# Mutating an antibody Fv against a Caulobacteraceae DUF5076 protein

The target is a DUF5076 domain-containing protein from Caulobacteraceae, possibly just one domain of it: MKSIGIPPAALEDEKSVEMARVWVARKGLHCVLNIGTYRNSKIREAKAWGVMLADMARHIGDALAAEGFEEDAASALEEVRRAMAQELDAPTSAASGEFRRTKQ

The starting Fv: VH: EVQLVESGGGVVQPGRSLRLSCAASGFTFDDYNMHWVRQAPGKGPEWVAVIFYKSSTSHSADSVKGRFTISRDNSFNTLYLQMNSLGPEDTAVYYCARERDTPLPEGLLGPLDFWGQGTLVTVSS VL: QSVLTQPPSVSGAPGQRVTISCTGSSSNIGGFDLVHWYQQLPGRAPKLLIFDNDDRASGVPDRFSGSKSGTSASLAITGLQTEDEAYYYCQSAYLFRATVVFGGGTKVTVL

A model of the two together, with the target as the first chain:
């Protein structure tokens, strides 16, 4: 199995929730998203996803810099931001993926 | 009836350590995130730290990170705050507070629905 | 200095309406989806008044109400009474951060 392990914090919290799985497979990007987790909340779900994506982008920038693949974290993050904006504005491929509804 | 009773405050010199305790009763202590919040004279509350339900996982404010450690003993329904390297800026009333139980999917710490009456810590030479 | 900005004071005569604002920082880390309000009577610990923007805590009269728009929240007290003279604090947190922030507080004076 090539999956990445569950983070310790999620293993330790019986209420934890997996929000997404992202795989490179068959030369494409395949996503399974846990949609609807905020339906009983006053938090707007689109905003929650936006914050999660921004946090991931910052962590990617930090990791690329720490491994020496980028000059520094700020430069790495700016490249992530630029590529994301470009792809959202002019997609090179249709999004591929599935979602699952949070059970009641 | 929910009760939170803090103890361990007092007058200490700069650089010294102090340990606060909070005795909890009237609810299932294990099931709640617990917090310390302090209030300097004439100022508003300042959040200090949280420790998660059934866990040793904790987070603290940058102003106390590395100096203060929050912990809990679920067997004795007691919350602790170990305060090291105390300075005058740490002078405050320290409150023990319970976080209202809220669904995890929000990804936010919730409101503090019960507070103790606080214990005064004065750091003075 | 506080991440959440409140006016230092507001005042009103008995029976009047007062409002208290709570403004977070824009954009990076200062946005708030849910705001809570606390009342602190003189010599007492803070007490939860309003949570999740507009829900009243148990025992809180309906003359207290909360609202939120964008990165700002408001607490309204209608039918102002002398016992409402207190400090009021807003509070929020950040999405996916284990961090709590409070406003600097607003003293309500009943004239």
């Amino acid at each position: 199995m090539k999956s990445i392990g569950i983070p310790p914090a999620a293993l330790e919290d019986e209420k934890s929730v997996e929000m997404a799985r992202v795989w490179v497979a068959r030369k494409g990007l395949h996503c399974v998203l846990n949609i609807g987790t905020y339906r009983n909340s006053k938090i707007r779900e689109a905003k929650a996803w936006g914050v999660m994506l921004a946090d991931m982008a910052r962590h990617i920038g930090d990791a690329l810099a720490a491994e020496g693949f980028e000059e520094d974290a700020a430069s790495a993050l700016e490249e992530v931001r630029r590529a994301m904006a470009q792809e959202l504005d002019a997609p090179t491929s249709a999004a591929s993926g599935e979602f699952r509804r949070t059970k009641q | 009836e929910v009760q939170l009773v803090e103890s361990g405050g007092g007058v200490v010199q700069p650089g010294r350590s102090l340990r606060l305790s909070c005795a909890a009763s009237g609810f299932t202590f294990d099931d709640y995130n617990m917090h310390w919040v302090r209030q300097a004279p004439g100022k508003g509350p300042e959040w200090v730290a949280v420790i998660f339900y059934k866990s040793s996982t904790s987070h603290s404010a940058d102003s106390v990170k590395g100096r203060f450690t929050i912990s809990r003993d679920n067997s004795f329904n007691t919350l602790y705050l170990q305060m090291n390297s105390l300075g005058p800026e740490d002078t405050a009333v320290y409150y023990c507070a319970r976080e209202r139980d809220t669904p995890l999917p929000e990804g936010l710490l919730g409101p503090l629905d019960f507070w103790g009456q606080g214990t005064l810590v004065t750091v003075s030479s | 200095q506080s991440v959440l900005t409140q006016p230092p004071s507001v005042s009103g005569a008995p029976g009047q309406r007062v409002t208290i604002s709570c403004t977070g920082s824009s954009s990076n880390i200062g946005g708030f989806d849910l705001v809570h309000w606390y009342q602190q009577l003189p010599g007492r610990a803070p007490k939860l008044l309003i949570f999740d923007n507009d829900d009243r805590a148990s025992g809180v009269p309906d003359r207290f109400s909360g609202s939120k728009s964008g990165t700002s929240a408001s607490l309204a007290i209608t039918g102002l009474q002398t016992e409402d003279e207190a400090y009021y604090y807003c509070q929020s947190a950040y999405l996916f951060r284990a961090t709590v922030v409070f406003g600097g507080g607003t003293k309500v004076t009943v004239l």

Residues are numbered sequentially along each chain, and antibody residues are marked VH or VL. Nothing here was made or assayed; all structures and binding effects are predictions.

The site combined target loop residues 13–15 and 37–43 with helical positions 12 and 47–55. At the start, VH Lys54 paired with target Glu14 and VH Asp101 with target Lys15, while CDR-H3 lay along target Thr37, Tyr38, Ser41 and Ile43. VL Asp54 and Asp55 formed salt bridges with target Lys42, as did VL Asp33 with target Lys47. VL Leu95 and Phe96 covered a hydrophobic patch around target Val51.

## VL Asp52Ser

VL Asp52Ser, in CDR-L2, was predicted to impair binding severely. The aspartate's backbone had hydrogen-bonded to target Lys42, but the variant could not be placed reliably on the target. Serine offers the same backbone groups, so the acidic side chain may have attracted the lysine or shaped the loop.

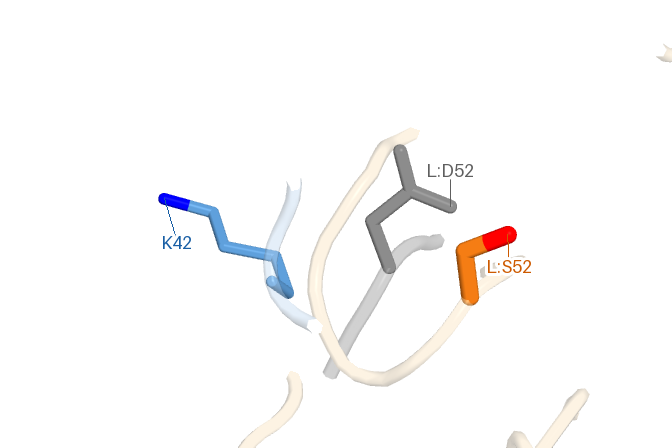
VL Asp52Ser beside target Lys42, with the old side chain gray, the new one orange and target residues blue. Each close-up shows one of several predicted models, with close polar atoms joined by dashes; some don't hold up in repeat predictions, and the text doesn't count them.

## VH Pro103Asp

VH Pro103Asp was predicted to improve binding and became the running best. The CDR-H3 proline had made no stable contact, whereas aspartate formed a salt bridge with target Lys15, a plausible source of the gain. Hydrogen bonds also appeared from VH Ser55 to target Glu12 and from the VH Thr102 backbone to target Lys15.

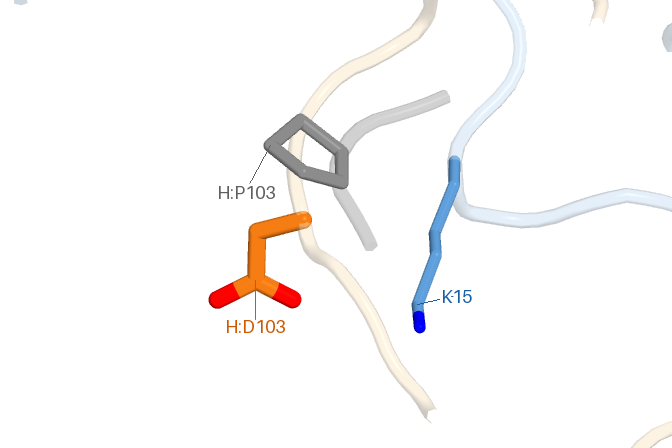
VH Pro103Asp with target Lys15.

## VH Glu106Pro

With VH Glu106Pro, predicted binding was about unchanged, and the mutation was set aside. Glutamate had hydrogen-bonded to target Ser41 and rested against Tyr38 and Ile43. Proline kept only the contact with target Tyr38, including a backbone hydrogen bond, suggesting that the carboxylate was dispensable.

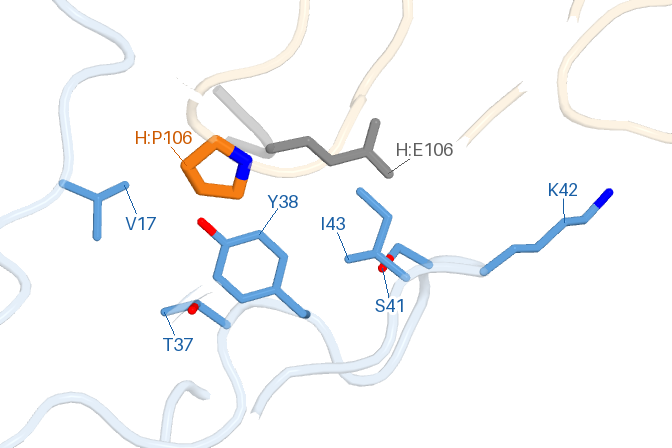
VH Glu106Pro near target Tyr38, Ser41 and Ile43.

## VH Lys54Asn and VL Gly31Gln

VH Lys54Asn with VL Gly31Gln ranked far worse than the running best. The neutral asparagine lost the salt bridge to target Glu14, and neighboring VH Ser55 let go of target Glu12. VL position 31 only grazed target Lys47 before and after. The lost charge pair is the likelier cause, though neither mutation was tried alone.

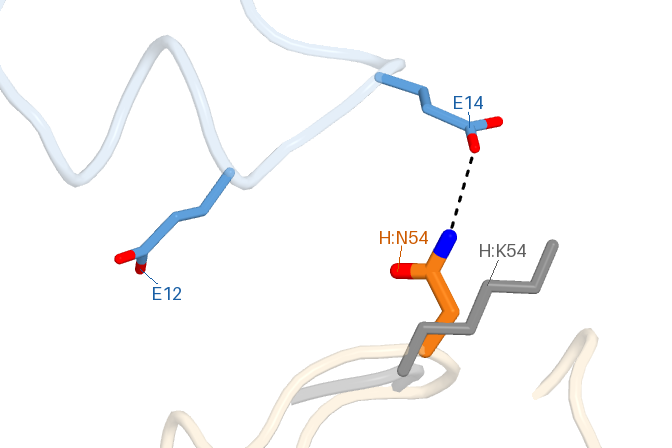
VH Lys54Asn near target Glu12 and Glu14.

## VH Glu106Leu and VL Ala57Pro

Combining VH Glu106Leu and VL Ala57Pro was computed to be neutral, so neither was kept. Leucine traded the contacts with target Ser41 and Ile43 for Val17 and Thr37, and retained the backbone hydrogen bond to Tyr38. That bond, shared by glutamate, proline and leucine, may explain the position's tolerance. VL position 57 made no lasting contact.

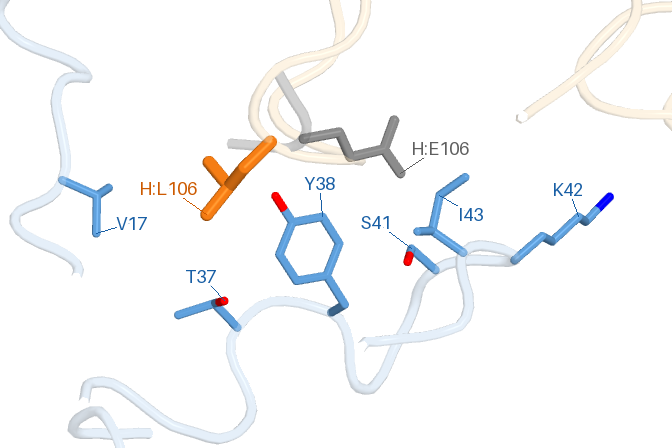
VH Glu106Leu near target Val17, Thr37 and Tyr38.

## VH Ser56Lys and VL Asp55Gln

VH Ser56Lys and VL Asp55Gln together were expected to hurt binding badly. VL Gln55 scarcely reached target Lys42, with which the aspartate had formed a salt bridge. VH position 56 lost only a marginal contact with target Glu12. Removing negative charge near the target lysine probably did more of the damage.

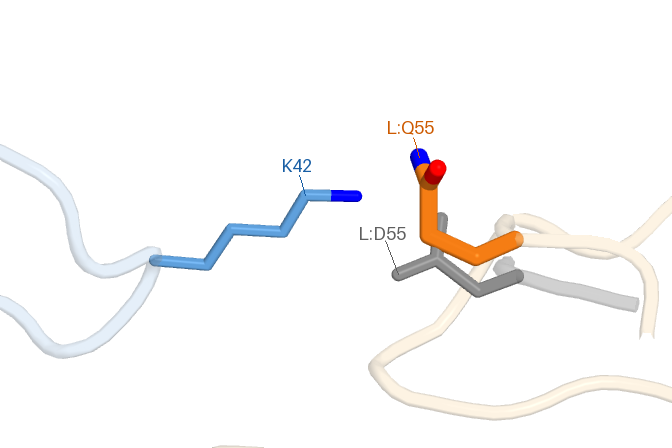
VL Asp55Gln with target Lys42.

## VH Leu104Pro and VL Asp33Glu

The variant carrying VH Leu104Pro and VL Asp33Glu ranked about level with the running best and was dropped. Proline gave up leucine's contact with target Asn40. The longer acid in CDR-L1 preserved the salt bridge to target Lys47 and also reached Ile43. Either both changes were mild or their effects canceled.

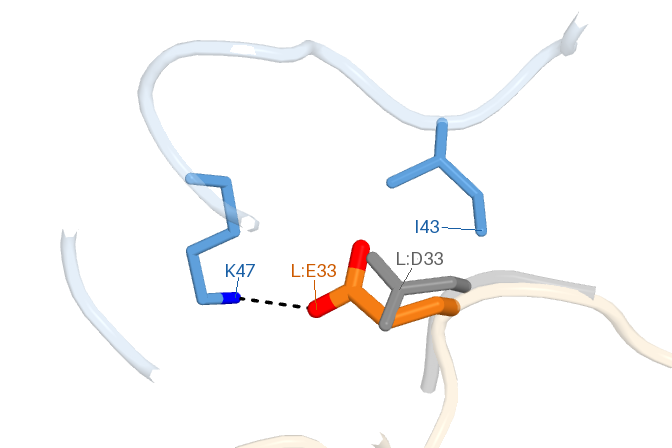
VL Asp33Glu with target Ile43 and Lys47.

## VH Glu106Pro and VL Ala98Pro

VH Glu106Pro, now paired with VL Ala98Pro, was computed to be favorable, and both were carried forward. VH Pro106 again held target Tyr38 while releasing Ser41 and Ile43. Because that mutation alone had been neutral, the gain points to VL Pro98, at least in this combination. Neither alanine nor proline there touched the target consistently; proline may instead have stiffened CDR-L3.

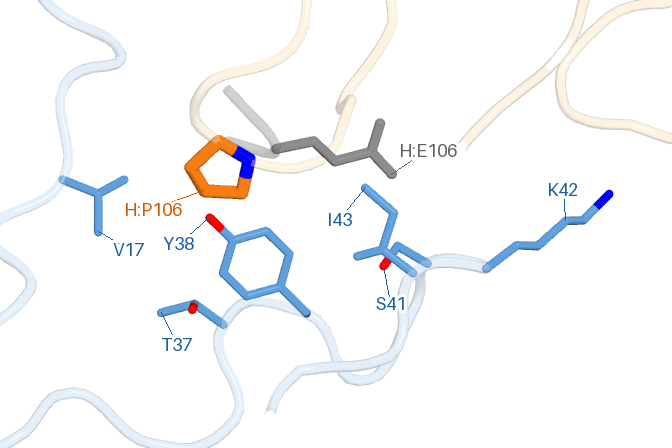
VH Glu106Pro near target Thr37, Tyr38 and Ser41.

## VL Asp33Asn and VL Phe96Leu

VL Asp33Asn plus VL Phe96Leu was predicted to diminish binding. Asparagine reduced the salt bridge with target Lys47 to a hydrogen bond. Leucine still met target Val51 and Met52, but with a smaller side chain than phenylalanine. Weaker charge attraction, poorer hydrophobic coverage or both could be responsible.

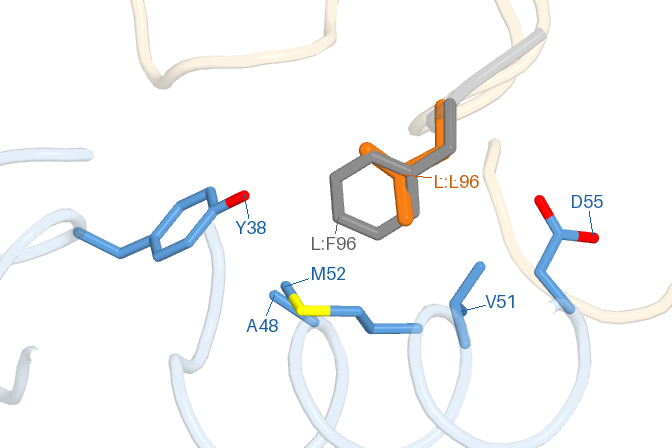
VL Phe96Leu near target Ala48, Val51 and Met52.

## VL Val100Ile

VL Val100Ile made no appreciable difference to predicted binding and was not retained. Neither residue at this CDR-L3 position engaged the target, so the extra methylene apparently had little to act on.

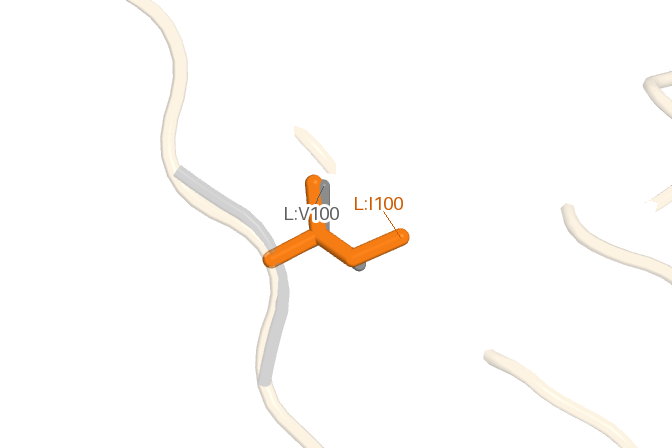
VL Val100Ile, with no target residue close enough to be drawn.

## VH Lys54Ile and VL Leu95Trp

VH Lys54Ile with VL Leu95Trp was computed to be strongly unfavorable. Isoleucine lay against target Asp13 and Glu14 without a charge to complement them, and VH Tyr53 lost its hydrogen bond to target Asp13. Tryptophan kept leucine's contacts with target Ile43, Ala48 and Val51 and added Tyr38. Its bulk may have contributed, but losing the Glu14 salt bridge was the feature shared with the VH Lys54Asn variant.

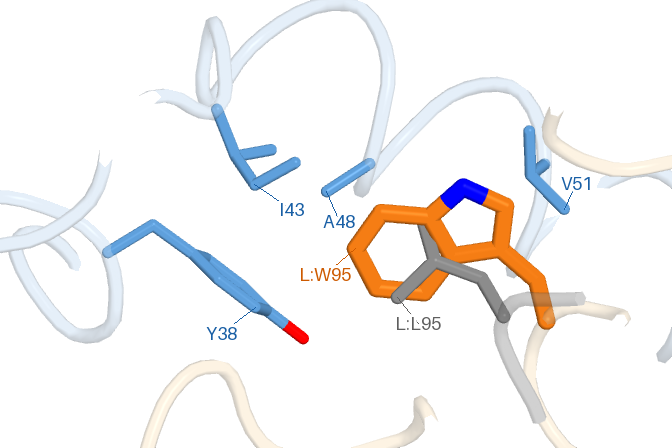
VL Leu95Trp among target Tyr38, Ile43, Ala48 and Val51.

## VH Pro105Arg and VL Asn53Trp

Together, VH Pro105Arg and VL Asn53Trp were predicted to boost binding, giving a new running best. Proline had rested on target Tyr38, Ser41 and Ile43, whereas arginine only brushed Ile43. Meanwhile, VH Leu104 gained a contact with target Asn40 and a backbone hydrogen bond to Ser41. Tryptophan lay against target Lys42, which asparagine had hardly reached. An aromatic ring suits lysine's long chain and charged tip, but the rearranged CDR-H3 could equally explain the gain.

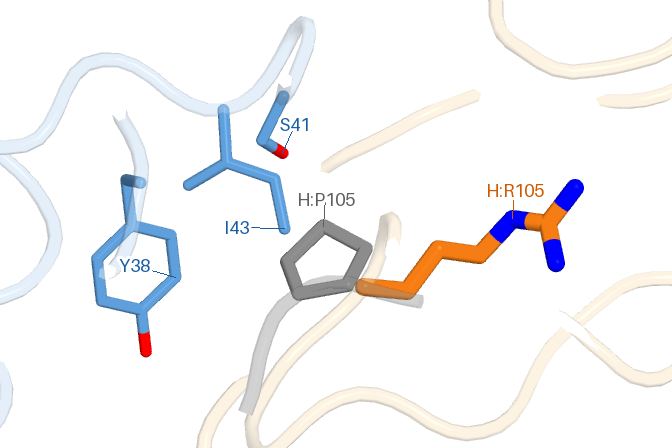
VH Pro105Arg near target Tyr38, Ser41 and Ile43.

## VL Gly31Asp and VL Asp52Lys

Adding VL Gly31Asp and VL Asp52Lys was expected to hurt binding greatly. VL position 31 remained peripheral, skimming target Lys47 instead of Val51. VL Lys52 kept the backbone hydrogen bond to target Lys42 but brought a like charge near it, and VH Asp103 lost its salt bridge to target Lys15. Taken with the serine variant, this suggests that the aspartate side chain itself mattered.

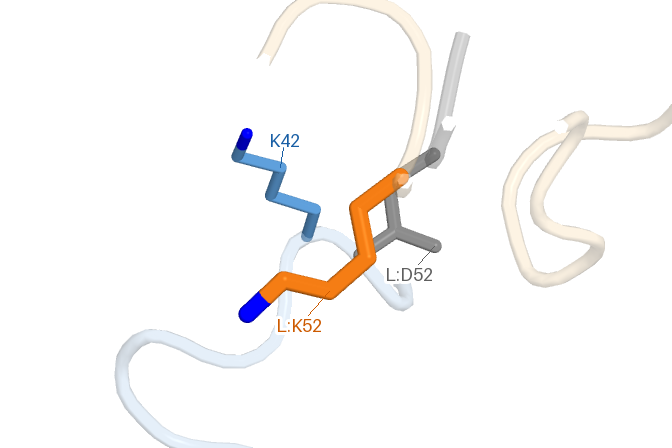
VL Asp52Lys with target Lys42.

## VH Ser55Arg and VH Asp103Trp

The pair VH Ser55Arg and VH Asp103Trp ranked worse than the running best. Arginine touched target Glu12 but replaced serine's hydrogen bond with no salt bridge. Tryptophan leaned on target Lys15 in place of aspartate's charge pairing. That loss fits the earlier gain from VH Asp103, although the arginine may share the blame.

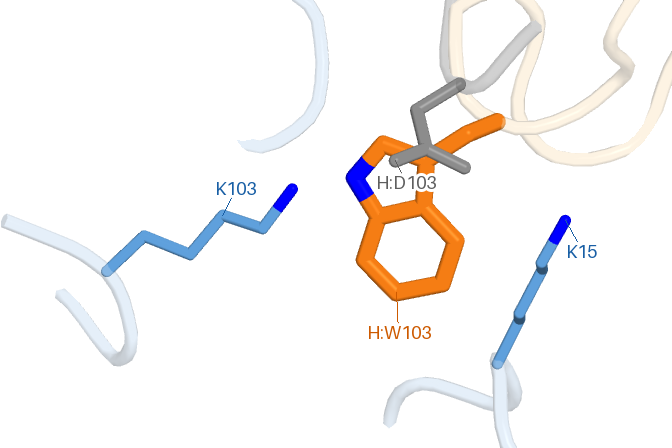
VH Asp103Trp with target Lys15 and Lys103.

## VH Leu104Tyr and VL Leu34Tyr

VH Leu104Tyr alongside VL Leu34Tyr was predicted to impair binding sharply. VH Tyr104 touched target Asn40 and Ser41 but lost the backbone hydrogen bond to the latter. VL Tyr34 kept leucine's contacts with target Lys42 and Ile43 and added a hydrogen bond to the Lys42 backbone. However, VH Leu108 and VL Leu95 both lost target Ile43, so the larger rings may have disturbed the surrounding fit.

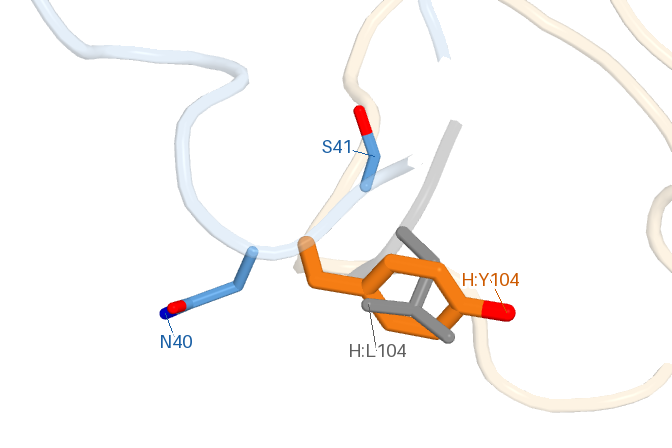
VH Leu104Tyr with target Asn40 and Ser41.

## The final design

The best design overall carried VH Pro103Asp, Pro105Arg and Glu106Pro, with VL Asn53Trp and Ala98Pro. It ranked far better than the start, and its interface was predicted with moderate confidence.

Its sequence: VH: EVQLVESGGGVVQPGRSLRLSCAASGFTFDDYNMHWVRQAPGKGPEWVAVIFYKSSTSHSADSVKGRFTISRDNSFNTLYLQMNSLGPEDTAVYYCARERDTDLRPGLLGPLDFWGQGTLVTVSS VL: QSVLTQPPSVSGAPGQRVTISCTGSSSNIGGFDLVHWYQQLPGRAPKLLIFDWDDRASGVPDRFSGSKSGTSASLAITGLQTEDEAYYYCQSAYLFRPTVVFGGGTKVTVL

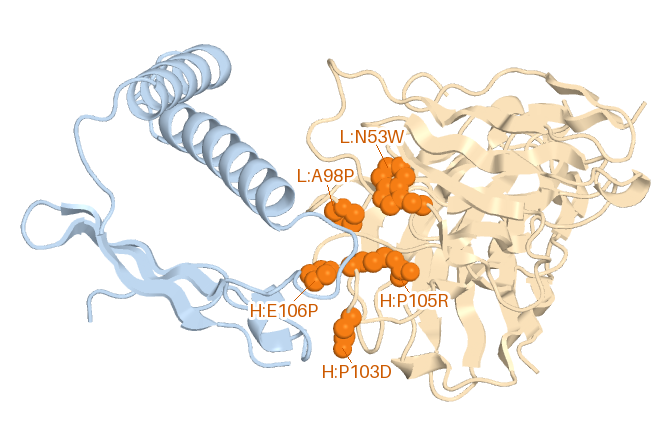
The final complex, with the target pale blue, the Fv pale orange and side chains that differ from the start as orange spheres.

## What this target wants from a binder

The predictions favor complementary charges above all: aspartates at VL 52, 54 and 55 around target Lys42, aspartates at VH 101 and 103 for target Lys15, and lysine at VH 54 for target Glu14. Either acid appears to serve at VL 33, opposite target Lys47.

The modelled interface also uses VH Tyr53 at target Asp13, VH Ser55 at target Glu12, and CDR-H3 backbone hydrogen bonds to target Tyr38 and Ser41. Leucines at VH 108, VL 34 and VL 95 surround target Ile43, while VL Phe96 covers target Ala48, Val51 and Met52. The predictions support proline at VL 98, and VL Trp53 together with VH Arg105. VH 106 tolerated varied side chains.

They argue against neutralizing or reversing the paired charges, and against large aromatics in place of the leucines at VH 104, VL 34 and VL 95. Most of these warnings come from double mutants, so they are less certain for any single position.